Redesigning a nanobody against a bacterial BON domain

The target is a BON domain-containing protein from a Planctomycetales bacterium: MMTAEPTKPARHSPADIAASILRDSSYQPIRALKCSFRDGVLTIEGRLPNFHMNQLALTAVQDIEGVARIDNKVDVAR

The starting nanobody, numbered sequentially rather than by an antibody scheme, is: QVQLVESGGGLVQAGGSLKVSCAASGRTSSIYTMAWFRQAPGKEREFVSGINILGGTKYADSVKGRFTISRDNTKNTVSLQMDSLKPEDTAVYYCAADEKFSLVLEREEYYDYWGQGTQVTVSS

Co-folded model of the target and the binder:
Amino acid sequence: MMTAEPTKPARHSPADIAASILRDSSYQPIRALKCSFRDGVLTIEGRLPNFHMNQLALTAVQDIEGVARIDNKVDVAR
Amino acid sequence: QVQLVESGGGLVQAGGSLKVSCAASGRTSSIYTMAWFRQAPGKEREFVSGINILGGTKYADSVKGRFTISRDNTKNTVSLQMDSLKPEDTAVYYCAADEKFSLVLEREEYYDYWGQGTQVTVSS
Repeated sequence: MMTAEPTKPARHSPADIAASILRDSSYQPIRALKCSFRDGVLTIEGRLPNFHMNQLALTAVQDIEGVARIDNKVDVAR
Repeated sequence: QVQLVESGGGLVQAGGSLKVSCAASGRTSSIYTMAWFRQAPGKEREFVSGINILGGTKYADSVKGRFTISRDNTKNTVSLQMDSLKPEDTAVYYCAADEKFSLVLEREEYYDYWGQGTQVTVSS
């Protein structure tokens, strides 16, 4: 009895992982951020009300495998 | 555009200490990672230390325990405290800055902005 296997795709992209992490945030502005990934760079973009929330978002996504750099395109409105 | 200006270089005896600083000006709100590289005569430029806006740091093995990088996020200033200096630390020290938040701090090609360098000379 042999298995061929496969099932679902072998991996989720770092952008998908980041989006999932951010959607679990307790803060609505963080949940609304958009993510993309290319060539080791995770891009996050959207609007946040202050710098502290921007640092929270960066902290939340900083340990994703395959991400060497984060391009923070978030607009911080004061 | 961002401009980086190093200061604090000079001549010091082996075993001494020196602090170099780098001030960023211009559109500094986009600077998330800063680092120090150095180049000795006849050698390739090498990574010394880097720091990101969340406080993550990295040091070259040759300077661990002797050098300390620090960053003042409100002024976008990075400093390198160099203790127990050795003649082999003699080099031009360059400040570098990356507009992205980097987790791989030692990659020279990731840095978009560079200062003019400041000379550090350690005599025996």

All structures and binding effects here are computational predictions, not measurements.

Problem: In the nanobody's CDR3, D98 forms a salt bridge with target R69, while S102 grazes target A68 and R69. Do D98F and S102D tighten or loosen binding?

Solution: They loosen it greatly, by the model's account, and the starting sequence remains the template. No reliable pose emerges, so new contacts cannot be read. Phenylalanine cannot form a salt bridge, and an aspartate at 102 apparently fails to compensate.

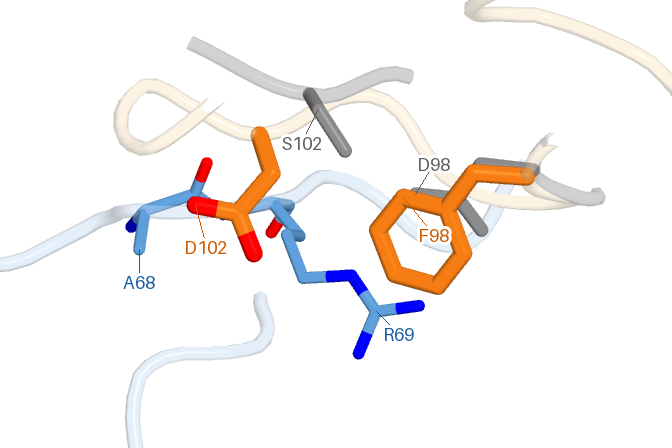
S102D and D98F laid onto the template's pose, with old side chains gray, new ones orange and target A68 and R69 blue. Dashes in these pictures mark polar contacts in a single prediction; some don't hold up in repeat predictions, and the text doesn't count them.

Problem: Binder Y32, in CDR1, hydrogen-bonds to and lies against target N72. F101, in CDR3, rests on target I70 and pairs with its backbone. Is Y32G with F101G a gain, a loss or neutral?

Solution: A large predicted loss, with no dependable pose. Glycine probably strips away packing and leaves both loops floppier.

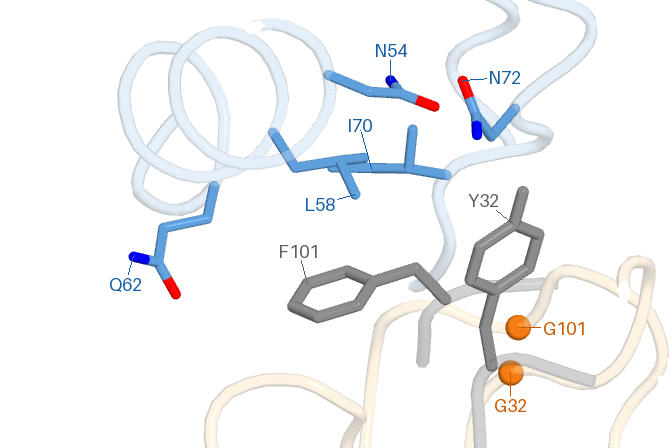
F101G and Y32G overlaid on the template's pose beside target L58, I70 and N72.

Problem: Binder K100, in CDR3, touches target V41, R69 and D71, holding its positive charge near that of R69. Does K100Q, together with Y32D at the target N72 contact, make the association less stable?

Solution: Yes, much less stable in the prediction, and the placement is uncertain. Glutamine removes the like charge, but any benefit may be outweighed by the smaller, charged side chain at 32.

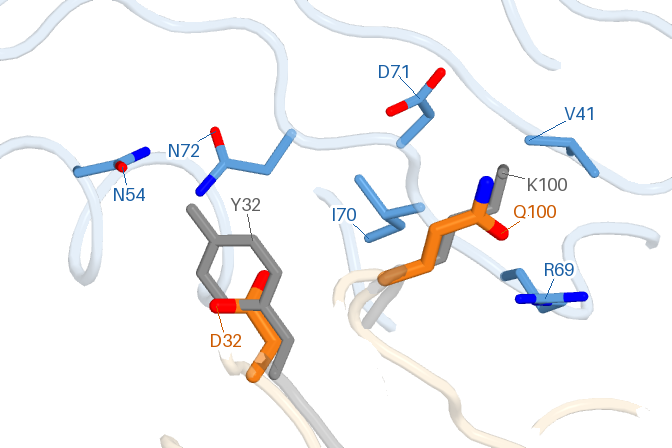
K100Q and Y32D with target V41, R69, D71 and N72.

Problem: Binder L54, in CDR2, sits against Q55, L58 and T59 on a target helix. With L54F, plus F101E at the target I70 contact, is binding tighter or looser?

Solution: Far looser, the model suggests, without settling on a pose. Glutamate is a poor chemical partner for isoleucine, and the ring at 54 may crowd the helix. Either could be responsible.

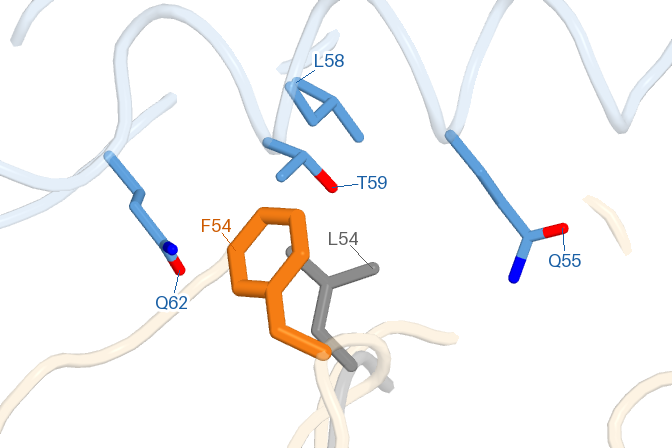
L54F beside target Q55, L58, T59 and Q62.

Problem: Binder L103, in CDR3, contacts target Q62 and V67 and bonds to A68 backbone to backbone. Does L103F, with L54S facing the target helix, count as gain, loss or neutral?

Solution: A predicted loss, plain but milder than those before, and the pose is doubtful. Serine offers the helix little nonpolar surface, while phenylalanine may fit the leucine's space poorly.

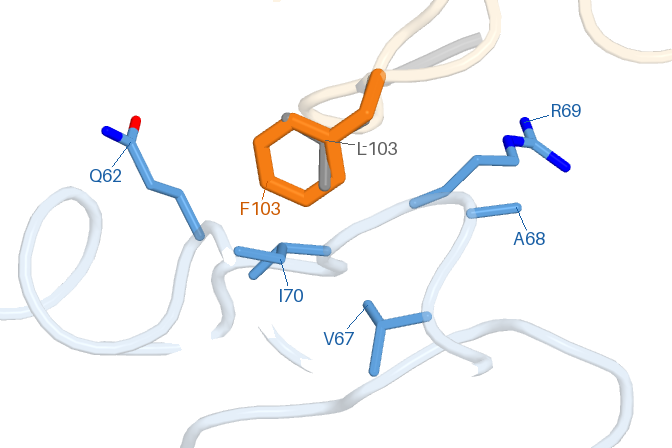
L103F among target Q62, V67, A68 and I70.

Problem: Binder Y32 covers target N72, and D98 pairs with target R69. Do Y32A and D98T destabilize the complex?

Solution: Yes, the computed association is far weaker, with no trustworthy geometry. Alanine may be too short to reach N72, and threonine has no charge to offer the arginine.

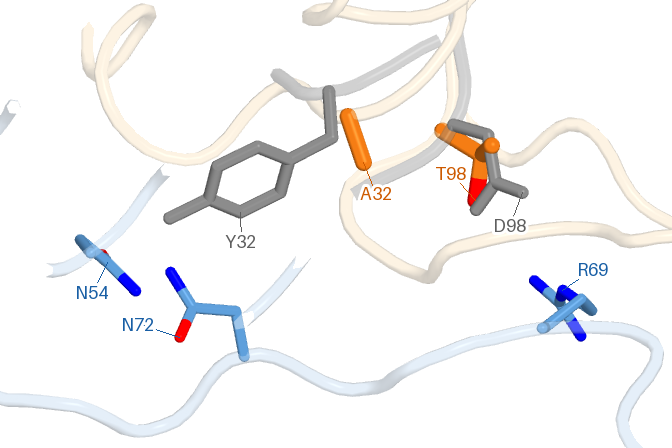
Y32A and D98T superposed on the template's pose near target N54, R69 and N72.

Problem: Binder K100 and F101 together cover target V41 and the strand from R69 to D71. Do K100Q and F101S tighten or loosen the grip?

Solution: They are predicted to loosen it sharply, leaving the pose unresolved. Serine can still make backbone hydrogen bonds, so the missing ring is a plausible cost, although glutamine's part is unknown.

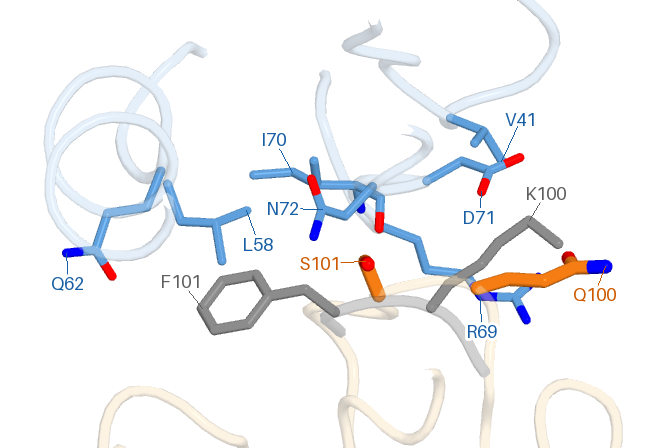
K100Q and F101S set on the template's pose with target V41, R69, I70 and D71.

Problem: Binder Y110, in CDR3, leans on target R69 and shares a hydrogen bond with it involving backbone. Is Y110F, with L54K at the target helix, a gain, a loss or neutral?

Solution: A heavy loss in the model, with no convincing placement. Y110F removes only a hydroxyl, while L54K brings a charge toward target L58. The second looks more disruptive, but this design cannot separate them.

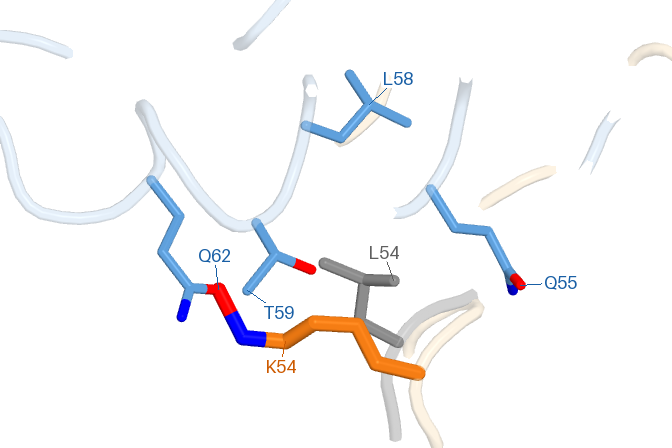
L54K next to target Q55, L58, T59 and Q62.

Problem: The binder's Y32 and Y110 lie against target N72 and R69, respectively. Do Y32T and Y110T make the association less stable?

Solution: Yes, much less, according to the prediction, and no clear pose forms. Threonine keeps a hydroxyl but probably lacks the reach and surface these contacts need.

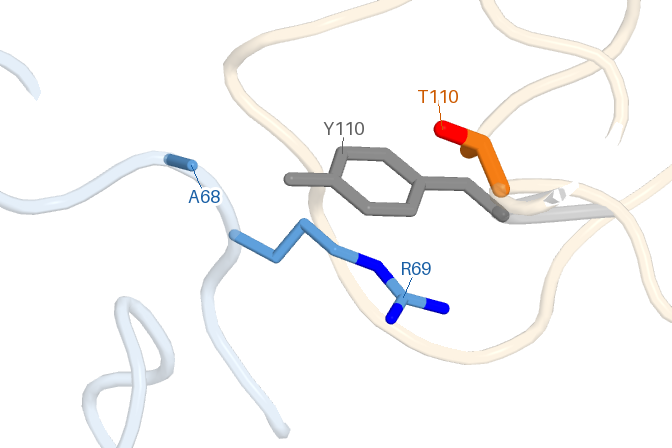
Y110T laid over the template's pose near target A68 and R69.

Problem: Binder I53, in CDR2, only brushes target F51, Q55 and L58, while K100 places its charge beside target R69. With I53W and K100Y, is binding tightened or loosened?

Solution: Greatly tightened, by the look of the model, and this design becomes the template. W53 settles against target F51, N54, Q55 and L58. Y100 keeps the contacts with target V41, R69 and D71 without the like charge, and binder L103 adds packing against target A68. Tryptophan likely fills spare room along the helix, while tyrosine offers the arginine an aromatic face. Their individual shares are unknown.

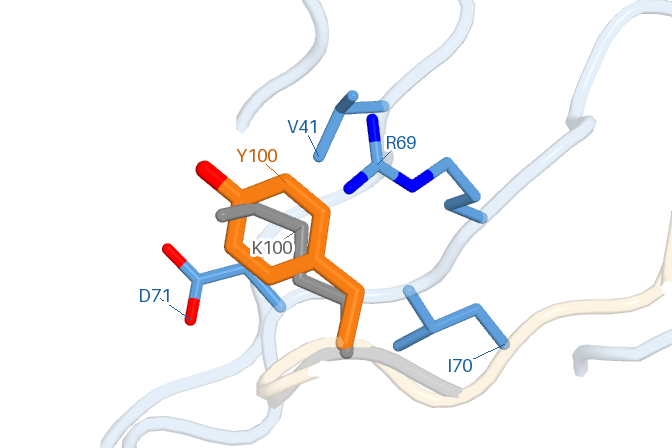
K100Y against target V41, R69, I70 and D71.

Problem: In this template, binder Y32 still bonds to target N72, and S102 hardly reaches target A68 and R69. Is Y32D with S102A a gain, a loss or neutral?

Solution: A large computed loss, without a credible pose. Y32D has now appeared in two weaker designs, which casts suspicion on it, though it has never been tried alone.

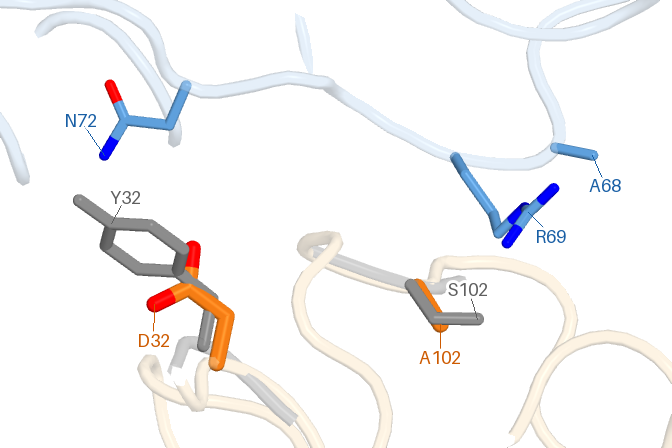
S102A and Y32D with target A68, R69 and N72.

Problem: Take the same binder positions, Y32 on target N72 and S102 skimming target A68 and R69. Do Y32L and S102N make the association less stable?

Solution: No, it is predicted to become far more stable, and both substitutions join the template. L32 still lies against target N72, though the hydrogen bond is gone, and N102 gains one to target R69. Binder L103 shifts its packing from target A68 to I70, and V104 gains a backbone bond with target A68. Asparagine's longer reach may help seat CDR3, and position 32 seems to need suitable bulk more than a hydroxyl.

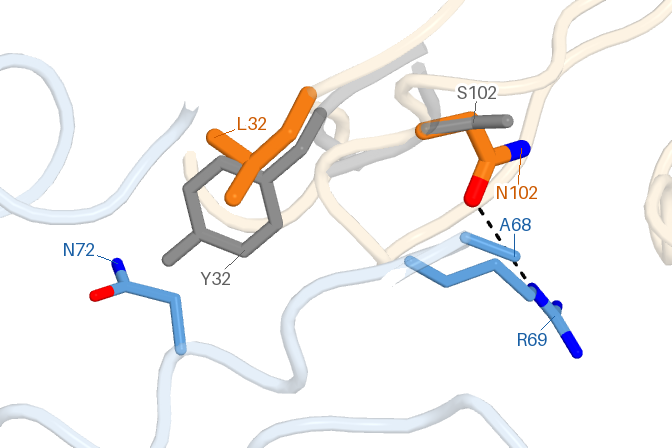
Y32L and S102N beside target A68, R69 and N72.

Problem: Binder Y100 now spans target V41, R69, I70 and D71, and L103 nestles against target Q62, V67 and I70. Do Y100A and L103E tighten or loosen binding?

Solution: Modelled binding is much looser, and the pose becomes unreliable. Alanine gives up a broad contact, and glutamate probably brings a charge into largely nonpolar surroundings.

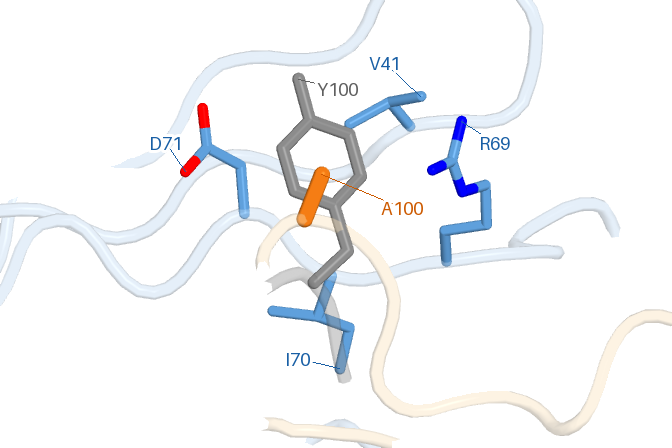
Y100A placed on the template's pose with target V41, R69, I70 and D71.

Problem: Binder L54 rests on the target helix, and Y100 on the target strands. Is L54S with Y100N a gain, a loss or neutral?

Solution: A steep predicted loss, with no firm placement. Both replacements are smaller and more polar, which likely thins the packing at both sites.

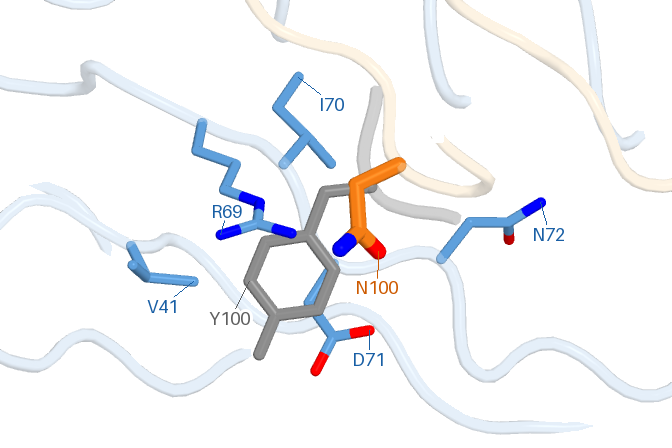
Y100N near target V41, R69, I70 and D71.

Problem: Binder D98 and Y100 both meet target R69, one by charge and one by packing. Do D98Y and Y100G destabilize the association?

Solution: Yes, severely in the model, and the geometry is uncertain. A tyrosine at 98 apparently cannot replace both the salt bridge and the ring at 100.

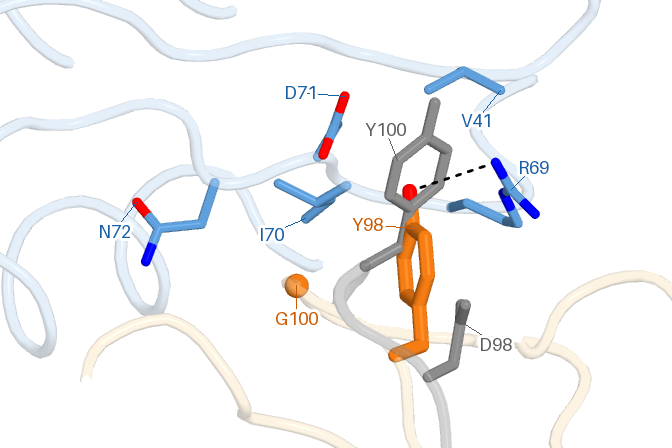
Y100G and D98Y with target V41, R69, D71 and N72.

Problem: Binder L32 touches target N72, and N102 hydrogen-bonds to target R69. With L32I and N102F, is binding tighter or looser?

Solution: Far looser, as predicted, with no secure pose, so the template stands. Phenylalanine cannot make asparagine's side-chain hydrogen bonds, and isoleucine's earlier branching may also matter.

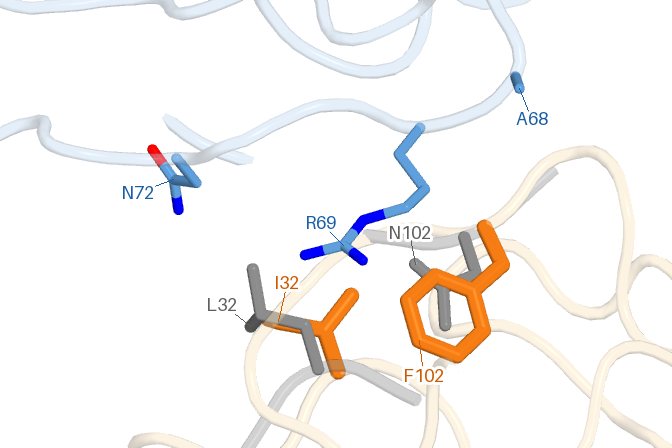
N102F and L32I beside target A68, R69 and N72.

The best design carries Y32L, I53W, K100Y and S102N. It has a confidently modelled interface and is predicted to bind far better than the start: QVQLVESGGGLVQAGGSLKVSCAASGRTSSILTMAWFRQAPGKEREFVSGINWLGGTKYADSVKGRFTISRDNTKNTVSLQMDSLKPEDTAVYYCAADEYFNLVLEREEYYDYWGQGTQVTVSS

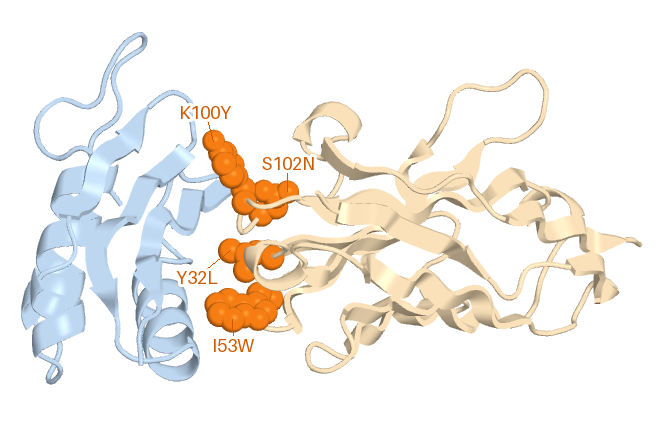
The final complex, with the target pale blue, the binder pale orange and the substituted side chains as orange spheres.

What does this target want? The predictions favor a CDR3 that runs along target A68 to I70, held by backbone hydrogen bonds from binder F101, L103 and V104, with F101 and L103 supplying nonpolar packing. Around target R69 they favor an acid at binder 98, tyrosines at 100 and 110, and asparagine at 102. The target helix suits tryptophan at binder 53 and leucine at 54, while target N72 is well served by leucine at 32.

The predictions argue against removing the charge at 98, shrinking the side chains at 32, 100, 101 or 110, and putting charged or small polar residues on nonpolar contacts. Extra bulk is no general answer either, since designs with phenylalanine at 54, 102 or 103 all fare worse. Every substitution came with a partner, so these single-position preferences remain inferences.